Biochemist: The target is a YHS domain-containing protein from Actinomycetes, possibly just one domain of it. Its sequence is: MEPSGKPHHGHSHEPAADHTALDPTEVAECPVMRGTMVVKTEAEENGLVREYGGQLYYLCCDSCGALWDASPEEYAG

The starting binder is an antibody Fv: VH: QVQLVQSGAEVKKPGASVKVSCKASGYLFALFNMNWMRQAPGQGLEWMGWITVYNDRPTYADKFQGRVTFTLDTSISTAYMELSRLRSDDTAVYYCARPFTLSSYYLAYWGQGTLVTVSS VL: DVVMTQSPLSLPVTLGQPASISCRSSQSLVDLAGDTQLHWYLQKPGQSPQLLIYLVSNRASGVPDRFSGSGSGTDFTLKISRVEAEDVGVYYCMQKMPMTGTFGQGTKLEIK

Co-folded model of the target and the binder:
């Protein structure tokens, strides 16, 4: 069976998942690219979850992860 | 099927305010940001800003900062755009639009538009 | 602010002939995730705008393959390989980032 779709970064370039099945508890806003929503399980699978001050944060891409790691206090909030 | 249905045409005098509604259906309202645009007669499109529905946080384009307010009523899946201190050059069709996916920015679903006429 | 400049602003075309629309941005449209946030919309007479091309070169659902987008950095092009009567309207390029959005001035395509 052929794989569906093309490789992607932390954002989907094509609709790979049916987001109509999600509920609000399954998403978060990326604290680095504000306004960008992230599916929590996708962030977990991609190593894009961080803890700071007793809270979890979900990032949308590797570049966001790098910026967060350099200065989490700048983005936590 | 995703639908965005806007309120009807409005006629206003200079100095008044207008509030345009955009009722969403066919998807979970809280998951997707809502964008607002306008188009003056015979002119191009302008992005006015968007509201992150998830946390009720508006972002306004610089040109409209201080005159526009985006609000939500999530109990009826409706977004609102209010423009104050109206001038005749605010006469335009106003549109709401939603991105294709929750993490994309390109606008796949558009409301039908609301004509706002500002005249003496 | 990001400025989007389209050319030409008026594009009369003979049916069946190719058409090309240029869009330039005042700065790079590559976001932190590596995506180039340049999109094209078509507004047919009397209608709301509709998404035509997203992320430079991807056709939206239902868009015929005679439409193609290309470009990189700050220079982008929309091409129609053979113009049809239903292609009449105003074409807009748009940059859209989380915190900003800018349309080009629009290109009015007409059949001559």
């Amino acid at each position: 069976m052929e794989p569906s779709g093309k490789p992607h970064h932390g954002h989907s370039h094509e609709p790979a998942a049916d987001h109509t099945a999600l509920d609000p508890t399954e998403v978060a806003e990326c604290p680095v690219m504000r306004g960008t929503m992230v599916v929590k399980t996708e962030a977990e699978e991609n190593g894009l979850v961080r803890e700071y001050g007793g809270q979890l944060y979900y990032l949308c891409c590797d570049s966001c992860g790098a910026l967060w790691d350099a200065s989490p206090e700048e983005y936590a909030g | 099927q995703v639908q965005l249905v806007q309120s009807g045409a409005e006629v206003k005098k200079p100095g008044a305010s207008v509030k345009v509604s955009c009722k969403a259906s066919g998807y979970l309202f809280a998951l997707f940001n809502m964008n607002w645009m306008r188009q003056a007669p015979g002119q191009g499109l302008e992005w006015m800003g968007w509201i992150t529905v998830y946390n009720d946080r508006p972002t306004y384009a610089d040109k409209f900062q201080g005159r526009v307010t985006f609000t939500l009523d999530t109990s009826i899946s409706t977004a609102y755009m209010e423009l104050s201190r109206l001038r005749s050059d605010d006469t335009a069709v106003y549109y709401c639009a939603r991105p294709f996916t929750l993490s994309s920015y390109y606008l796949a679903y558009w409301g039908q538009g609301t004509l706002v006429t500002v005249s003496s | 602010d990001v400025v989007m400049t389209q050319s030409p602003l008026s594009l009369p075309v003979t049916l069946g002939q190719p058409a090309s629309i240029s869009c330039r941005s005042s700065q790079s449209l590559v976001d932190l995730a590596g995506d180039t946030q340049l999109h094209w919309y078509l507004q047919k007479p009397g209608q709301s705008p509709q998404l035509l091309i997203y992320l430079v070169s991807n056709r939206a659902s239902g868009v015929p393959d005679r439409f193609s987008g290309s470009g990189s950095g700050t220079d982008f092009t929309l091409k129609i390989s053979r113009v049809e009567a239903e292609d009449v309207g105003v074409y807009y390029c748009m940059q859209k980032m989380p915190m900003t959005g800018t349309f080009g001035q629009g290109t009015k395509l007409e059949i001559k």

Where does it sit?

Structural biologist: Mainly on the target's loops and strands from H19 to V39, and on a patch from C61 to L67. Numbering is sequential along each chain, antibody included. All structures and outcomes here are computed predictions, with no assay behind them.

Biochemist: What does heavy-chain L102->I do in CDR-H3?

Structural biologist: It is predicted to be tolerated, with no clear gain. Isoleucine keeps leucine's contacts with target H19 and M37 and trades V38 and V39 for V27, while light-chain L55 leaves target H13. The starting design remains the parent, our best so far.

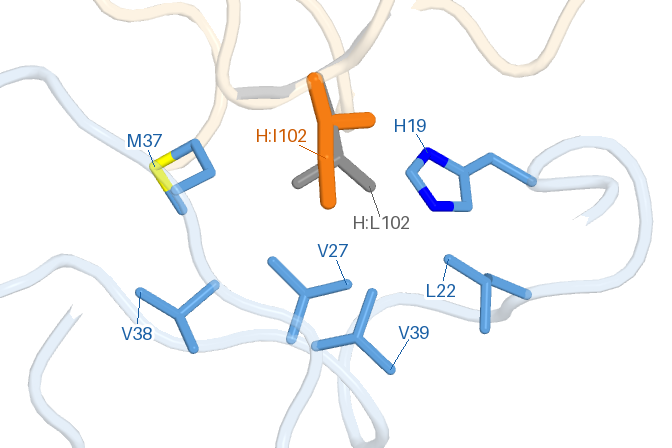
Heavy-chain L102->I, with the old side chain gray, the new one orange, and target residues including H19, V27 and M37 blue. Each close-up shows one of several predicted models, with close polar atoms joined by dashes; the description keeps to bonds found in a majority of the models.

Biochemist: And heavy-chain L31->V/L102->I?

Structural biologist: That variant ranks higher and becomes the parent. In CDR-H1, V31 lies against target P24 and V27, where leucine met L22 and V27. I102 now touches target H19, L22, V27, M37 and V38, and its backbone hydrogen-bonds to H19. Since L102->I alone is neutral, the shorter residue at 31 seems to matter, perhaps by letting both loops settle around this hydrophobic patch.

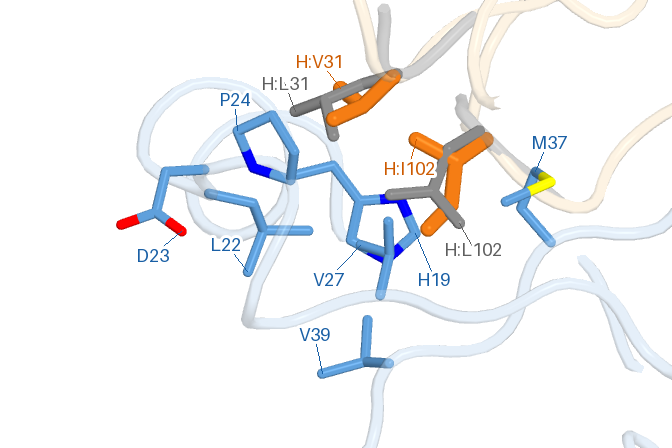
Heavy-chain L31->V/L102->I beside target H19, L22, P24, V27 and M37.

Biochemist: What about light-chain A33->V, in CDR-L1?

Structural biologist: It is expected to hurt, so the parent stays. Alanine touches target C61, whereas valine also reaches M33, S63 and C64. The binder shifts, forming new hydrogen bonds but losing packing elsewhere, including heavy-chain I102 against target V27. The added bulk may disturb the wider fit.

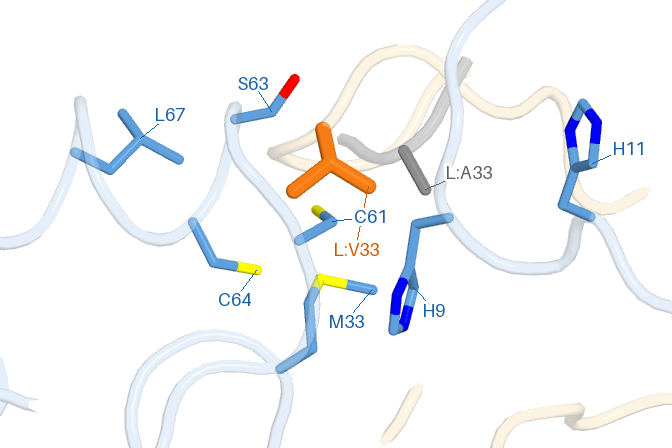
Light-chain A33->V near target M33, C61, S63 and C64.

Biochemist: How does heavy-chain F32->V fare?

Structural biologist: It ranks lower and is dropped. This CDR-H1 phenylalanine only grazes target H19, and valine makes no lasting contact. Yet the binder moves, and heavy-chain I102 loses target V27, so the ring may support the shape of the binding loops.

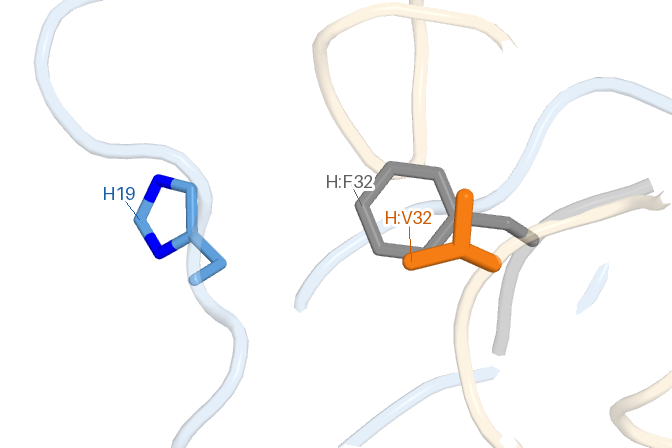
Heavy-chain F32->V beside target H19.

Biochemist: And light-chain L32->Y?

Structural biologist: A predicted loss, so leucine stays. Tyrosine preserves the contacts with target M33 and L67 and the backbone hydrogen bond to S63, and adds V32 and C64. But the binder repositions, suggesting that accommodating the ring costs more than those contacts return.

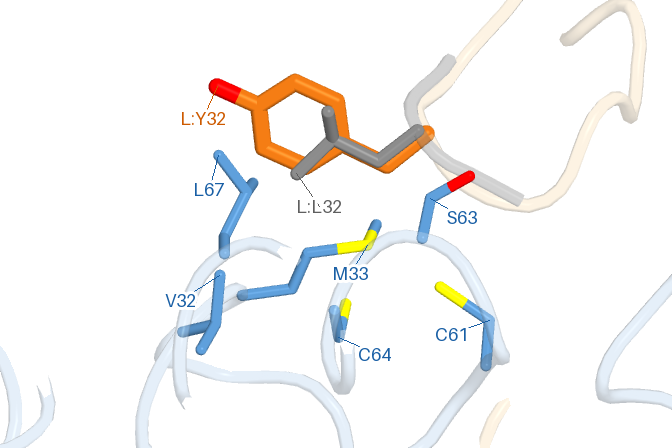
Light-chain L32->Y among target V32, M33, S63, C64 and L67.

Biochemist: What happens with heavy-chain T52->V, in CDR-H2?

Structural biologist: It is predicted to boost binding and is carried forward. Both residues merely brush target E29, G35 and M37, so the contacts don't explain the gain. Valine swaps threonine's hydroxyl for a methyl, which might suit a partly buried position.

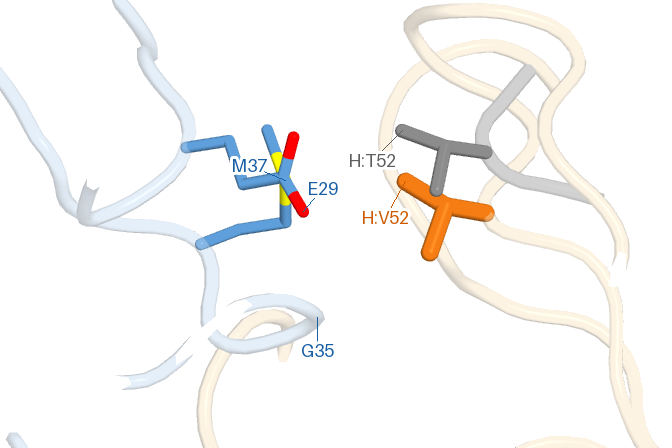
Heavy-chain T52->V near target E29, G35 and M37.

Biochemist: And heavy-chain Y105->N, in CDR-H3?

Structural biologist: It ranks about level, and the parent is unchanged. Tyrosine rests against target H11 and hydrogen-bonds to T36, while asparagine has no stable partner. Light-chain D31 loses target M33, but light-chain P98 and M99 pick up target M33 and R34, respectively, which may compensate.

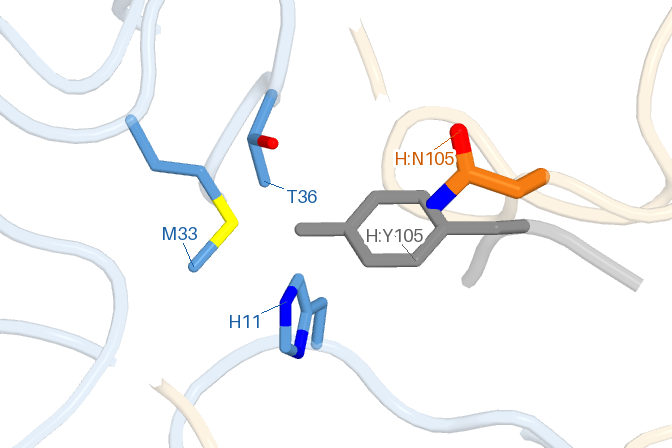
Heavy-chain Y105->N with target H11, M33 and T36.

Biochemist: What about heavy-chain L28->T, in CDR-H1?

Structural biologist: A large predicted gain makes this the new parent. Leucine simply lies against target L22 and D23. Threonine forms a backbone-to-backbone hydrogen bond with target T20, bonds to the backbones of T20 and L22, and touches L22 and P24. Heavy-chain T101 also gains target H19. A short side chain bearing a hydroxyl probably lets the loop approach and pair with exposed target backbone.

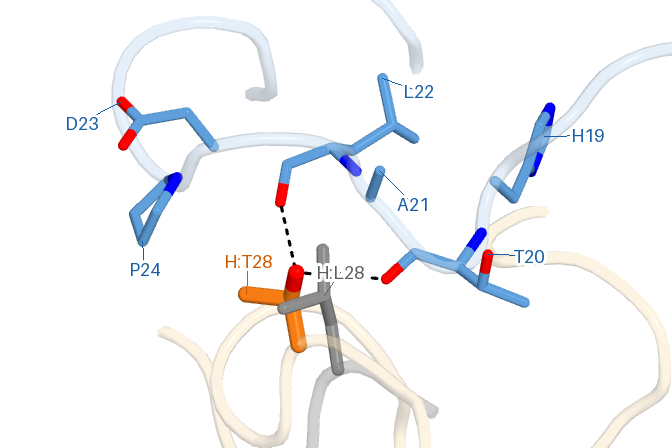
Heavy-chain L28->T alongside target T20, L22, D23 and P24.

Biochemist: How does light-chain A33->V do on this parent?

Structural biologist: It is predicted to diminish binding here too, and is set aside. Valine keeps alanine's contact with target C61 and adds H9, which by itself doesn't account for the loss.

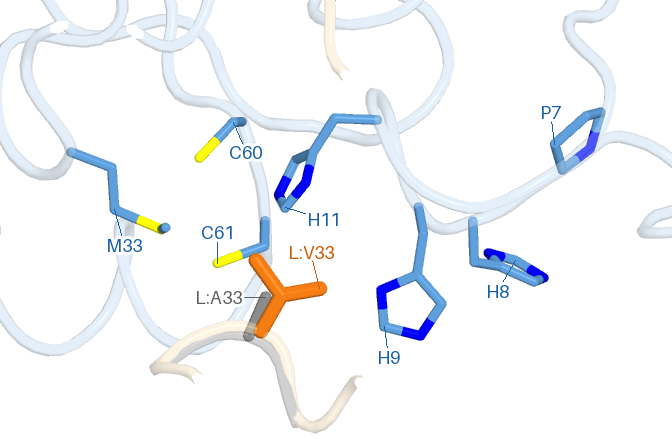
Light-chain A33->V near target H9, M33 and C61.

Biochemist: And light-chain D35->I, in the same loop?

Structural biologist: The mutation is predicted to be tolerated, but isn't kept. Aspartate only skims target H8, and isoleucine finds no regular partner, although light-chain D31 regains target M33. The charge at 35 seems to contribute little.

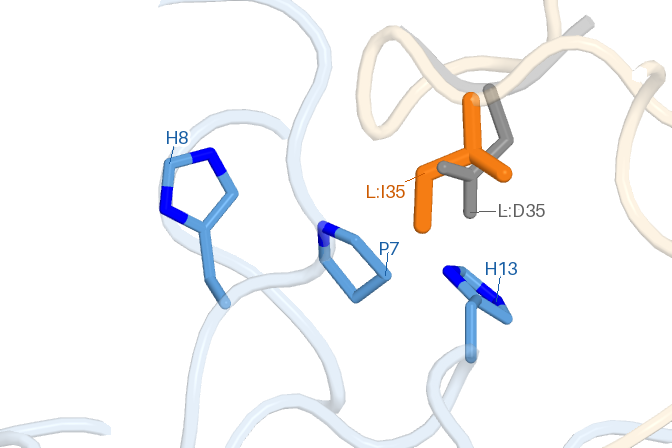
Light-chain D35->I with target P7, H8 and H13.

Biochemist: What does light-chain A33->F do?

Structural biologist: It ranks lower than the parent. The ring extends beyond target C61 to M33, T36 and C60, and the binder is displaced. Touching more residues need not mean fitting better.

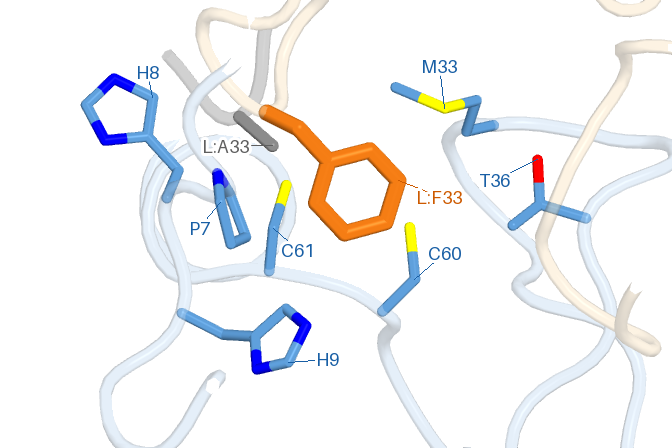
Light-chain A33->F among target M33, T36, C60 and C61.

Biochemist: And light-chain A33->L?

Structural biologist: That is predicted to be damaging, so alanine remains. Leucine adds target H8 and M33 to C61, while neighbouring light-chain L32 loses its packing against target S63. With valine, phenylalanine and leucine all falling behind, I infer that this position suits a small residue.

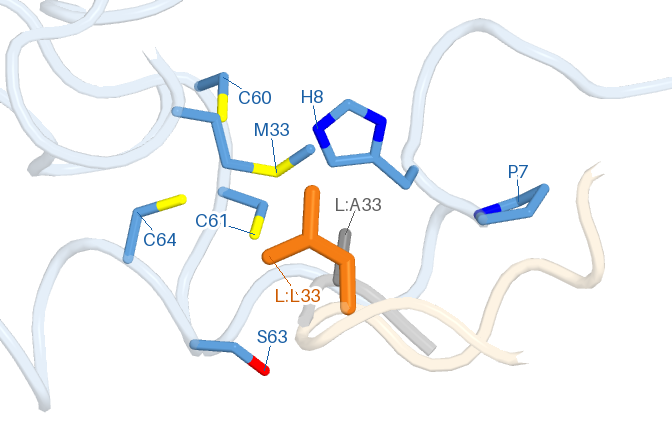
Light-chain A33->L near target H8, M33, C61 and S63.

Biochemist: What about heavy-chain T28->N/light-chain S61->R?

Structural biologist: No appreciable change is predicted, and neither mutation is retained. Asparagine keeps a hydrogen bond to the target's L22 backbone but gives up threonine's bonds to T20 and its packing. New contacts, such as heavy-chain V31 with target D23, may offset that. Light-chain position 61, in CDR-L2, has no consistent target contact with either residue. The pair doesn't reveal each mutation's separate effect.

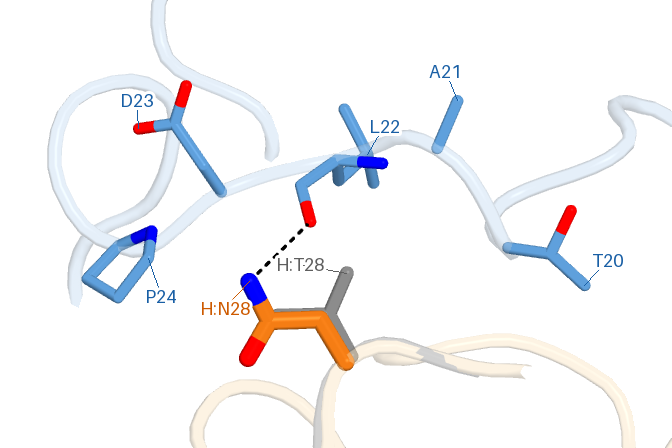
Heavy-chain T28->N alongside target T20, L22 and P24.

Biochemist: And heavy-chain Y54->P/light-chain D35->I?

Structural biologist: This variant is expected to hurt, so the parent stands. In CDR-H2, Y54 covers target P24, V27, A28 and M37 and hydrogen-bonds to the V27 backbone. Proline retains only M37. Light-chain I35 again loses aspartate's faint touch on target H8. Because D35->I alone is neutral, the likely cause is proline, which removes the ring and hydroxyl and constrains the loop.

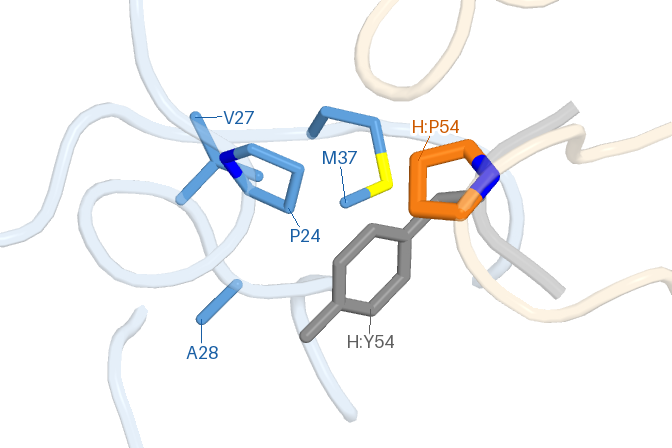
Heavy-chain Y54->P with target P24, V27, A28 and M37.

Biochemist: How does heavy-chain V31->L/light-chain A33->V fare?

Structural biologist: It ranks far lower and is discarded. Heavy-chain L31 adds target L22 to P24 and V27, and light-chain V33 spreads from target C61 to H11, M33, S63 and C64. The binder shifts: heavy-chain T28 loses its packing with target L22, while heavy-chain T101 loses its contact with target H19 and I102 its hydrogen bond there. The drop exceeds that of A33->V alone, suggesting that leucine adds crowding near target L22.

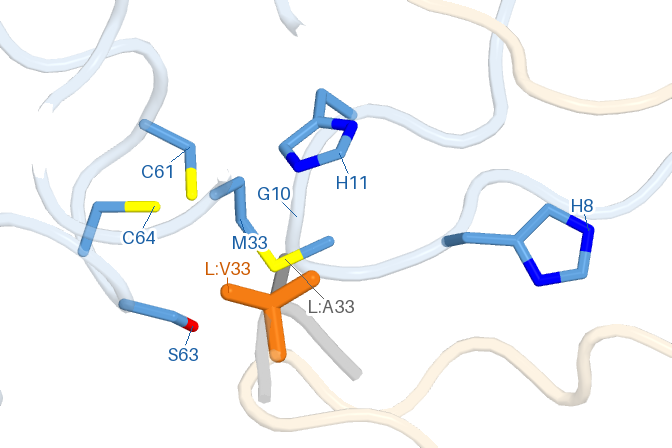
Light-chain A33->V among target H11, M33, C61, S63 and C64.

Biochemist: Which design is best overall?

Structural biologist: The one carrying heavy-chain L28->T/L31->V/T52->V/L102->I, with the light chain unchanged. It ranks far higher than the start, and its interface is confidently predicted. Its sequence is: VH: QVQLVQSGAEVKKPGASVKVSCKASGYTFAVFNMNWMRQAPGQGLEWMGWIVVYNDRPTYADKFQGRVTFTLDTSISTAYMELSRLRSDDTAVYYCARPFTISSYYLAYWGQGTLVTVSS VL: DVVMTQSPLSLPVTLGQPASISCRSSQSLVDLAGDTQLHWYLQKPGQSPQLLIYLVSNRASGVPDRFSGSGSGTDFTLKISRVEAEDVGVYYCMQKMPMTGTFGQGTKLEIK

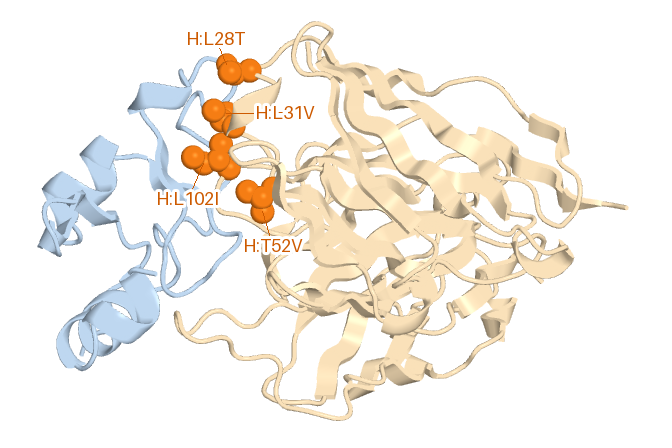
The whole final complex, with the target pale blue, the binder pale orange, and side chains that differ from the start as orange spheres.

Biochemist: So what does this target want from a binder?

Structural biologist: The predictions favor a small polar residue at heavy-chain 28 to hydrogen-bond with the target backbone around T20 and L22. They favor compact hydrophobic residues at heavy-chain 31 and 102, over the patch formed by target L22, P24, V27 and M37, and valine over threonine at heavy-chain 52. The aromatic heavy-chain F32 and Y54 are worth keeping. Heavy-chain N55 and R57 hold target E29 through a hydrogen bond and a salt bridge, though no variant tests them.

On the light chain, the predictions favor L32 against target M33 and L67, and a small A33 against target C61. Heavy-chain 105 and light-chain 35 appear more forgiving. The thing to avoid is extra bulk at light-chain 32 and 33, and probably at heavy-chain 31, where larger side chains touch more of the target yet are predicted to weaken binding.